# Editing a nanobody against a DUF2442 protein

The target is a bacterial DUF2442 domain-containing protein.

Target sequence: MLISVKDVKPLKNYELLLSFDNCEMRIFDMKPYLNKGIYKELKDVTLFESVKVSFDSIEWKNHIDIDPEFLYFKSKPYLI

Starting nanobody (numbered sequentially, not by an antibody scheme): QVQLVESGGGLVQAGGSLRLSCAASGFTSNDYVLYWYRQAPGKEREWVAAISADTGNTEYADSVKGRFTISRDNAKNTVYLQMNSLKPEDTAVYYCYVFDLNRYWGQGTQVTVSA

Modelled complex:
Amino acid sequence: MLISVKDVKPLKNYELLLSFDNCEMRIFDMKPYLNKGIYKELKDVTLFESVKVSFDSIEWKNHIDIDPEFLYFKSKPYLI
Amino acid sequence: QVQLVESGGGLVQAGGSLRLSCAASGFTSNDYVLYWYRQAPGKEREWVAAISADTGNTEYADSVKGRFTISRDNAKNTVYLQMNSLKPEDTAVYYCYVFDLNRYWGQGTQVTVSA
Repeated sequence: MLISVKDVKPLKNYELLLSFDNCEMRIFDMKPYLNKGIYKELKDVTLFESVKVSFDSIEWKNHIDIDPEFLYFKSKPYLI
Repeated sequence: QVQLVESGGGLVQAGGSLRLSCAASGFTSNDYVLYWYRQAPGKEREWVAAISADTGNTEYADSVKGRFTISRDNAKNTVYLQMNSLKPEDTAVYYCYVFDLNRYWGQGTQVTVSA
């Protein structure tokens, strides 16, 4: 099954609420990656909050993106 | 320097099995995701399977689920694709691909499945 992001919502503390096409919702923590290369730019909260769904994953305004399987495997279930 | 080296491709009869290997070197940690993609002549490159190096969690394309198994040998930093019940439509160049916030592609290995 191809993993695809259906929706993304930026949360506080550099977290993302992700909805996937398999009906799962998950929390992805961006903090471990904010010191790596071009992803350092996402420390700017305005830029971080620009995140949107793009193709089958997510993209920020400066065209940084992340593969959807990485988001899925590295996130944790969102429990209500 | 990150390097990905595929091996194990070849010619096999329909219904047969083949095991591909991707030797991944130069990574400083196991926080990457490794993928197999394939591309048949004249077609778009297609995702086949993925494995998280740190957890061993896996996902498969519907077209290969139940026939292909992706696995990892942590001691050798090698990821395998076991391909069973092969069909002529599985004929393609198979590529190893890694994402760790950078993107790395192997050179590919040819798999040919004869009727």

All structures and binding outcomes here are computed predictions, not experimental measurements.

## Round 1

Q: Binder F99, in CDR3, packs against target I66, D67 and F70. What does F99V do?

A: Predicted affinity falls sharply, and no reliable pose emerges. Valine is probably too short to cover this largely hydrophobic patch. The starting design remains the reference, the best design so far.

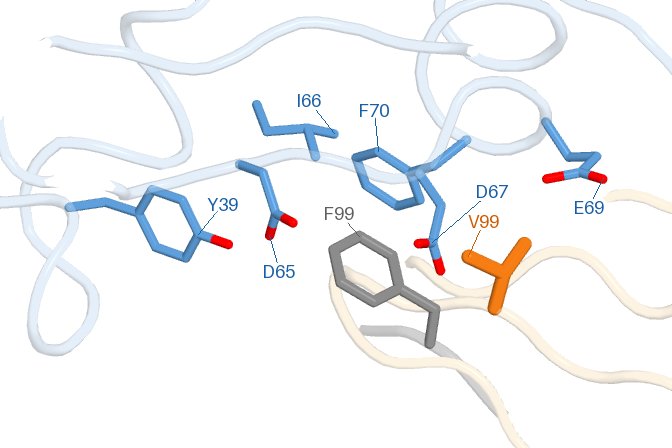
F99V near target I66, D67 and F70, with the old side chain gray, the new one orange and target residues blue. Here and below, any dashes link polar atoms that lie close in one sampled model; the discussion ignores those that don't recur across predictions.

## Round 2

Q: In the binder's CDR2, I51 grazes target F73 and S52 packs against it. How do I51L and S52D fare together?

A: Predicted affinity is much higher, and this becomes the reference. L51 still only grazes F73, while D52 keeps the packing and adds a salt bridge to target K74. Binder D31 also pairs with K74, and binder D54 lets go. Better charge pairing is a plausible cause, though neither edit is tested alone.

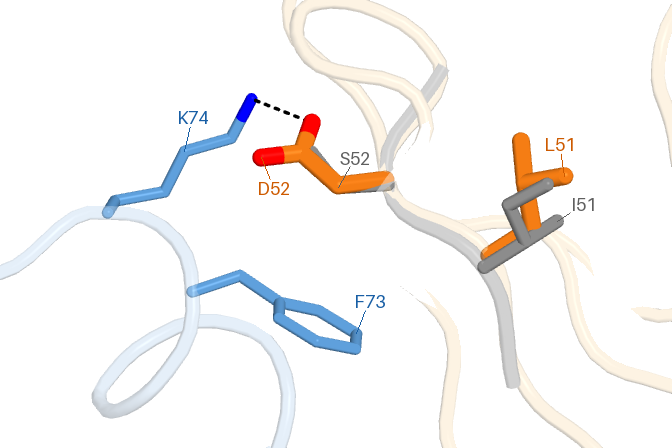
S52D and I51L beside target F73 and K74.

## Round 3

Q: Binder N30, in CDR1, hardly reaches target K74. What follows from N30R?

A: Predicted affinity is essentially unchanged, so the reference stays. Arginine makes equally little contact, which may explain the tolerance. Binder D31 gains packing and a hydrogen bond with target Y33, to no evident benefit.

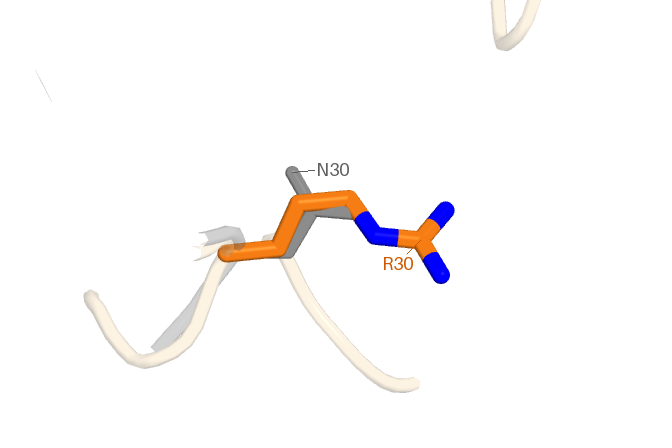
N30R, with no target residue close enough to be drawn.

## Round 4

Q: Binder T58, in CDR2, skims target F73, while L101, in CDR3, nestles among target Y33, K36, Y39 and F70. What about T58L with L101Y?

A: The pair is predicted to weaken binding greatly and is dropped. The model finds no convincing pose. A bulky, polar-tipped tyrosine may fit leucine's site poorly, but T58L could share the blame.

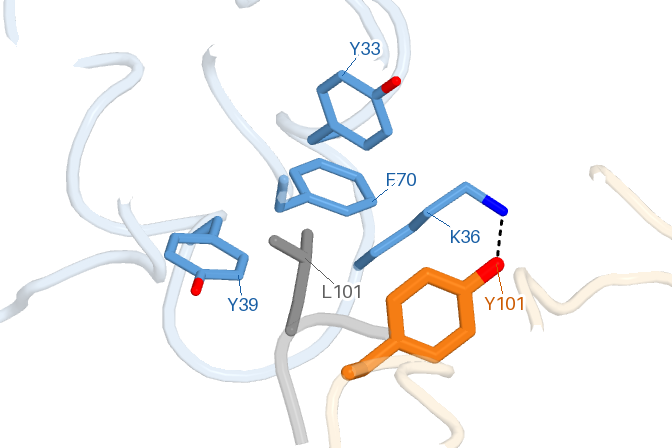
L101Y among target Y33, K36, Y39 and F70.

## Round 5

Q: Binder D31 and D52 both form salt bridges with target K74, and D52 also packs on target F73. What happens with D31A and D52Y?

A: Predicted affinity drops steeply, leaving the reference in place. No pose can be trusted. Removing both of the lysine's acidic partners is a likely cause, although tyrosine's bulk could also matter.

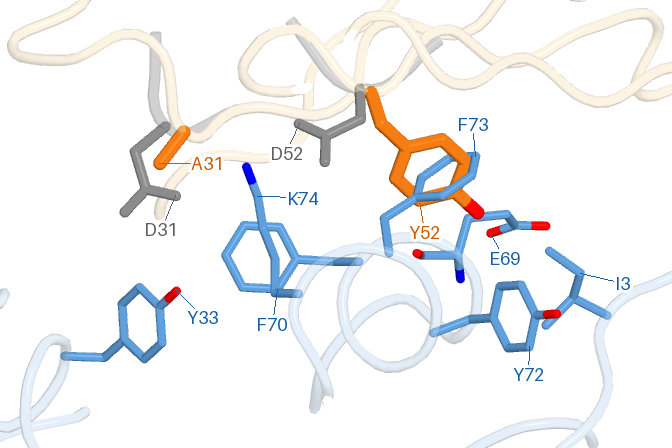
D52Y and D31A, laid onto the earlier design's pose, near target Y33, F73 and K74.

## Round 6

Q: Binder Y32, in CDR1, brushes target K74, and R103, in CDR3, forms salt bridges with target D65 and D67. How does Y32M plus R103F compare?

A: These edits are expected to hurt badly, and neither is kept. M32 only brushes target F70 and K74, while F103 has no stable contact. Losing the positive charge beside an acidic loop probably matters, though the edits are not separated.

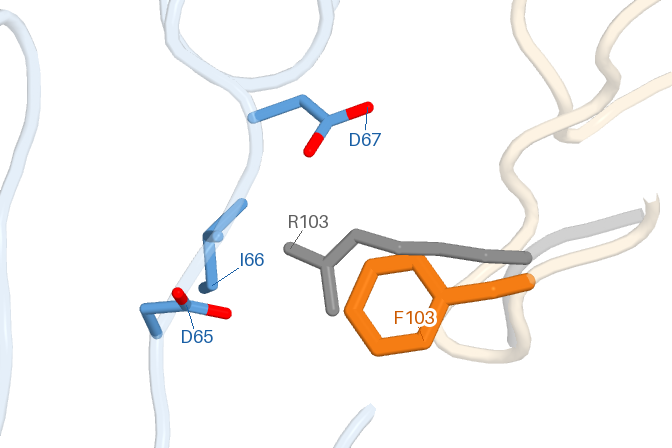
R103F beside target D65, I66 and D67.

## Round 7

Q: Binder L101 contacts target Y33, K36, Y39 and F70. What is the effect of its isomer, in L101I?

A: Predicted affinity is far lower, so leucine stays. Isoleucine keeps the aromatic contacts but loses K36. It branches closer to the backbone, which suggests that this site needs a particular shape as well as hydrophobicity.

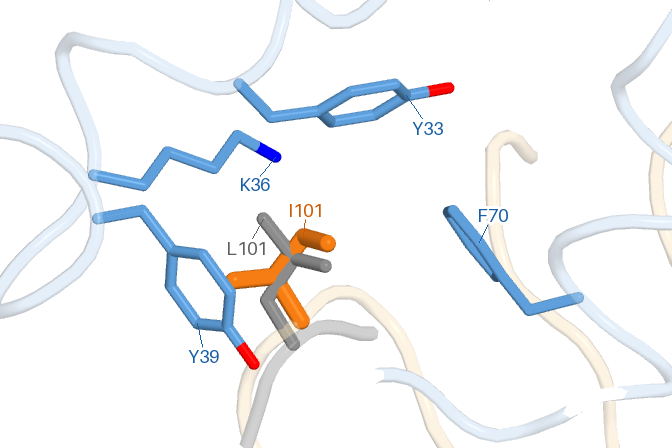
L101I among target Y33, K36, Y39 and F70.

## Round 8

Q: Binder D52 packs on target F73 and pairs with K74. Binder Y97, in CDR3, packs against target D67 and hydrogen-bonds to it. What do D52S and Y97H do?

A: Together they are predicted to weaken binding severely, and the reference holds. S52 keeps F73 but loses the salt bridge, and binder D54 pairs with K74 again. The shorter H97 scarcely reaches D67. Either loss could be responsible.

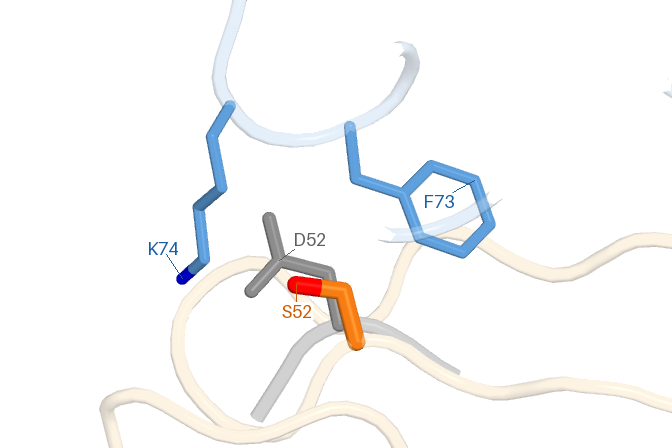
D52S beside target F73 and K74.

## Round 9

Q: In the reference, binder D31 has a salt bridge to target K74. What comes of D31M?

A: Predicted affinity falls, and the edit is set aside. M31 packs on target Y33 instead. Binder D52 gains packing on K74, and binder L101 a backbone hydrogen bond to target Y39. However, binder E59 loses target I3, and binder Y60 loses its backbone bond to target M1. The new contacts apparently cannot offset these losses and the missing charge.

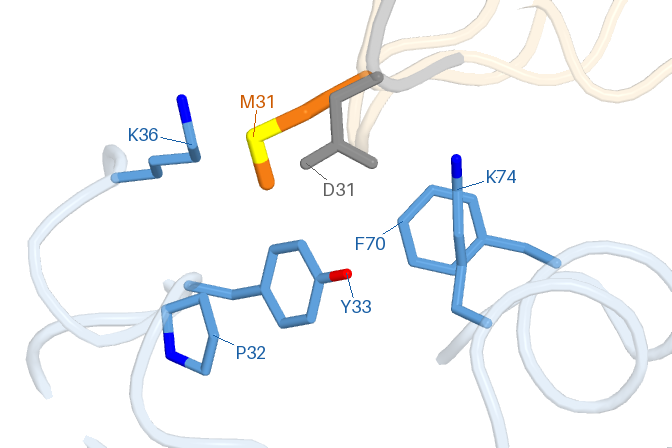
D31M near target Y33, K36 and K74.

## Round 10

Q: Binder Y97 holds target D67 through packing and a hydrogen bond. How does Y97S, another hydroxyl-bearing residue, fare?

A: A large fall in predicted affinity leaves the reference as it is. Serine makes no lasting contact, and binder R103 loses its salt bridge to target D65. Tyrosine's long ring probably delivers the hydroxyl to D67 and helps steady this acidic loop's contacts.

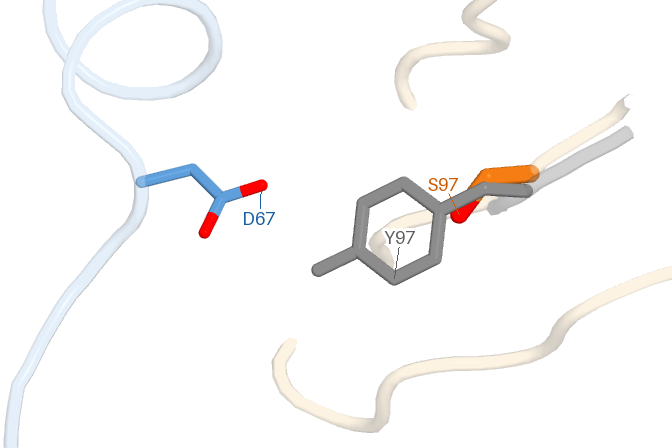
Y97S near target D67.

## Round 11

Q: Binder L101 lies against target Y33, K36, Y39 and F70. What does L101W bring?

A: Predicted affinity is much lower, and leucine is retained. Tryptophan keeps those partners and also reaches target F28, M30 and I66, so the contacts alone do not explain the result. As with isoleucine, the shape may be a poor match.

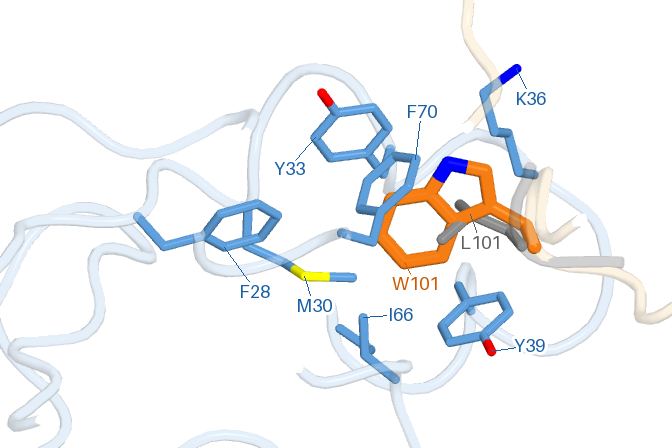
L101W among target F28, M30, Y33, K36, Y39, I66 and F70.

## Round 12

Q: Binder A53, in CDR2, has no persistent contact with the target. What happens with A53P?

A: Predicted affinity rises, giving a new reference. Proline makes no steady contact either, but the backbones of binder N30 and Y32 now hydrogen-bond to target K74, and binder V33 packs on target E69. Binder D31 loses its bridge to K74, and binder Y35 a hydrogen bond to target D67. Proline may act indirectly, stiffening CDR2 and settling the neighboring CDR1.

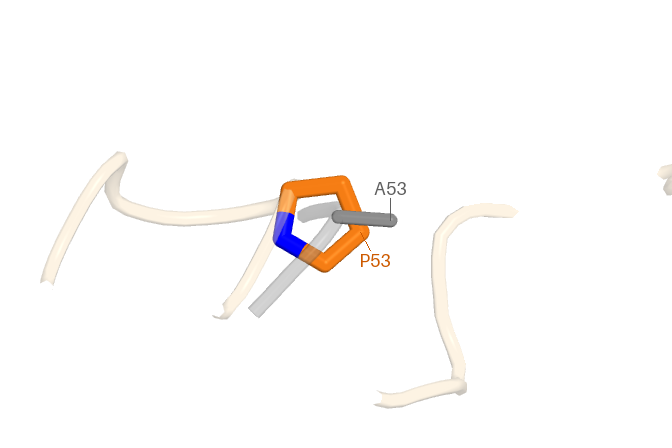
A53P, with no target residue near enough to be drawn.

## Round 13

Q: Binder Y35, in CDR1, packs against target E69 and hydrogen-bonds to it. What does removing its hydroxyl with Y35F do?

A: The edit is expected to hurt greatly and is not kept. F35 still packs on E69 but cannot hydrogen-bond. Binder V33 and A50 lose their E69 packing, and binder E59 its bond to the backbone of target M1. A wholly nonpolar ring is probably a poor neighbor for the carboxylate.

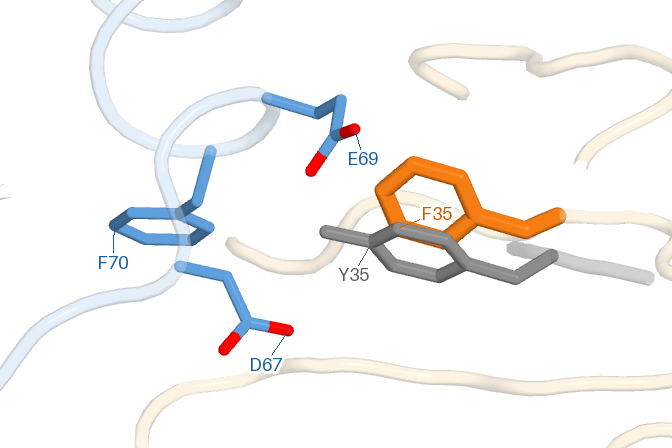
Y35F near target D67, E69 and F70.

## Round 14

Q: Binder D31 now only grazes target Y33, F70 and K74. What is the result of D31S?

A: Predicted affinity is lower, so aspartate stays. Serine grazes F70 and K74. Binder Y35 regains its bond to target D67, while binder V33 loses target E69. Since methionine also fared worse, the negative charge may help near target K36 and K74 even without a steady salt bridge.

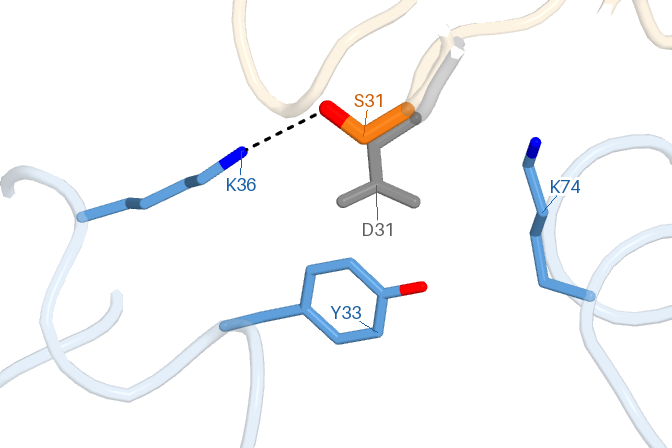
D31S near target Y33, K36 and K74.

## Round 15

Q: The reference has binder Y35 packed against and hydrogen-bonded to target E69. How does Y35N compare?

A: It is predicted to strengthen binding and becomes the reference. N35 hardly touches E69, but binder framework residue W47 now packs on target I3 and E69. Binder D62 replaces E59 in bonding to target M1's backbone, and binder A50 loses E69. Tyrosine's hydrogen bond thus appears dispensable. Unlike phenylalanine, a small polar residue may let W47 approach without leaving a nonpolar ring against the charge.

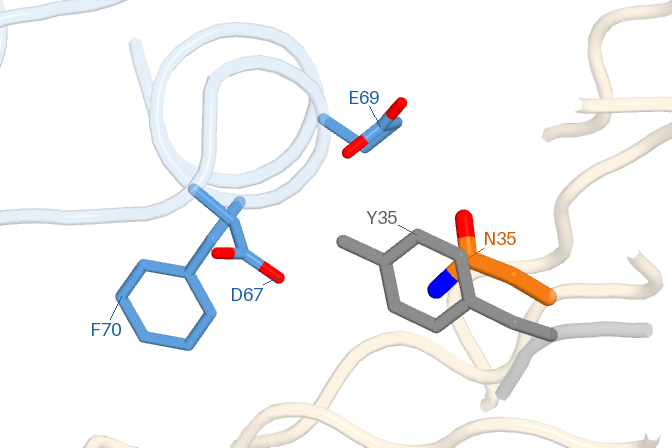
Y35N near target D67, E69 and F70.

## Round 16

Q: Binder T58 makes only glancing contact with target F73. What does T58E do?

A: Predicted affinity stays about level, and the reference stands. Glutamate's contact with F73 is just as faint, so the added charge probably finds no partner.

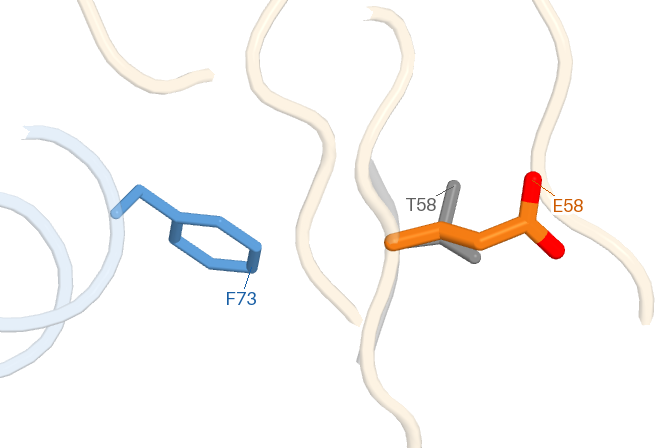
T58E near target F73.

## What this target wants

The best design is the one from round 15, carrying Y35N, I51L, S52D and A53P. Its predicted affinity is far higher than that of the starting design, and its interface is modelled with confidence.

Final sequence: QVQLVESGGGLVQAGGSLRLSCAASGFTSNDYVLNWYRQAPGKEREWVAALDPDTGNTEYADSVKGRFTISRDNAKNTVYLQMNSLKPEDTAVYYCYVFDLNRYWGQGTQVTVSA

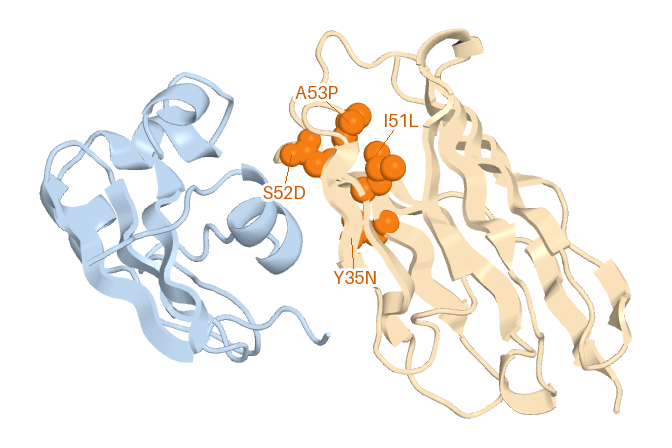
The whole final complex, with the target pale blue, the binder pale orange and side chains that differ from the start as orange spheres.

The predictions favor a closely fitted CDR3. Binder F99 supplies a large ring against target I66 and F70, and L101 suits the site formed by target Y33, K36, Y39 and F70. The target's acidic loop appears to want the reach and hydroxyl of binder Y97 at D67, and probably the positive charge of R103 at D65 and D67.

Near the target's lysines, the predictions favor acids: in the final model, binder D52 pairs with K74 and D31 with K36. Proline at binder position 53 is favored despite making no steady contact, as is the small, polar asparagine at 35. Binder V33, A50, D52, N57 and E59 cover target F73, while framework residues W47, Y60 and D62 engage the target's N-terminus.

The predictions argue against shrinking binder F99 or Y97, reshaping or enlarging L101, removing the charge at 31, or placing phenylalanine at 35. The single edits at peripheral positions 30 and 58 offer no predicted gain.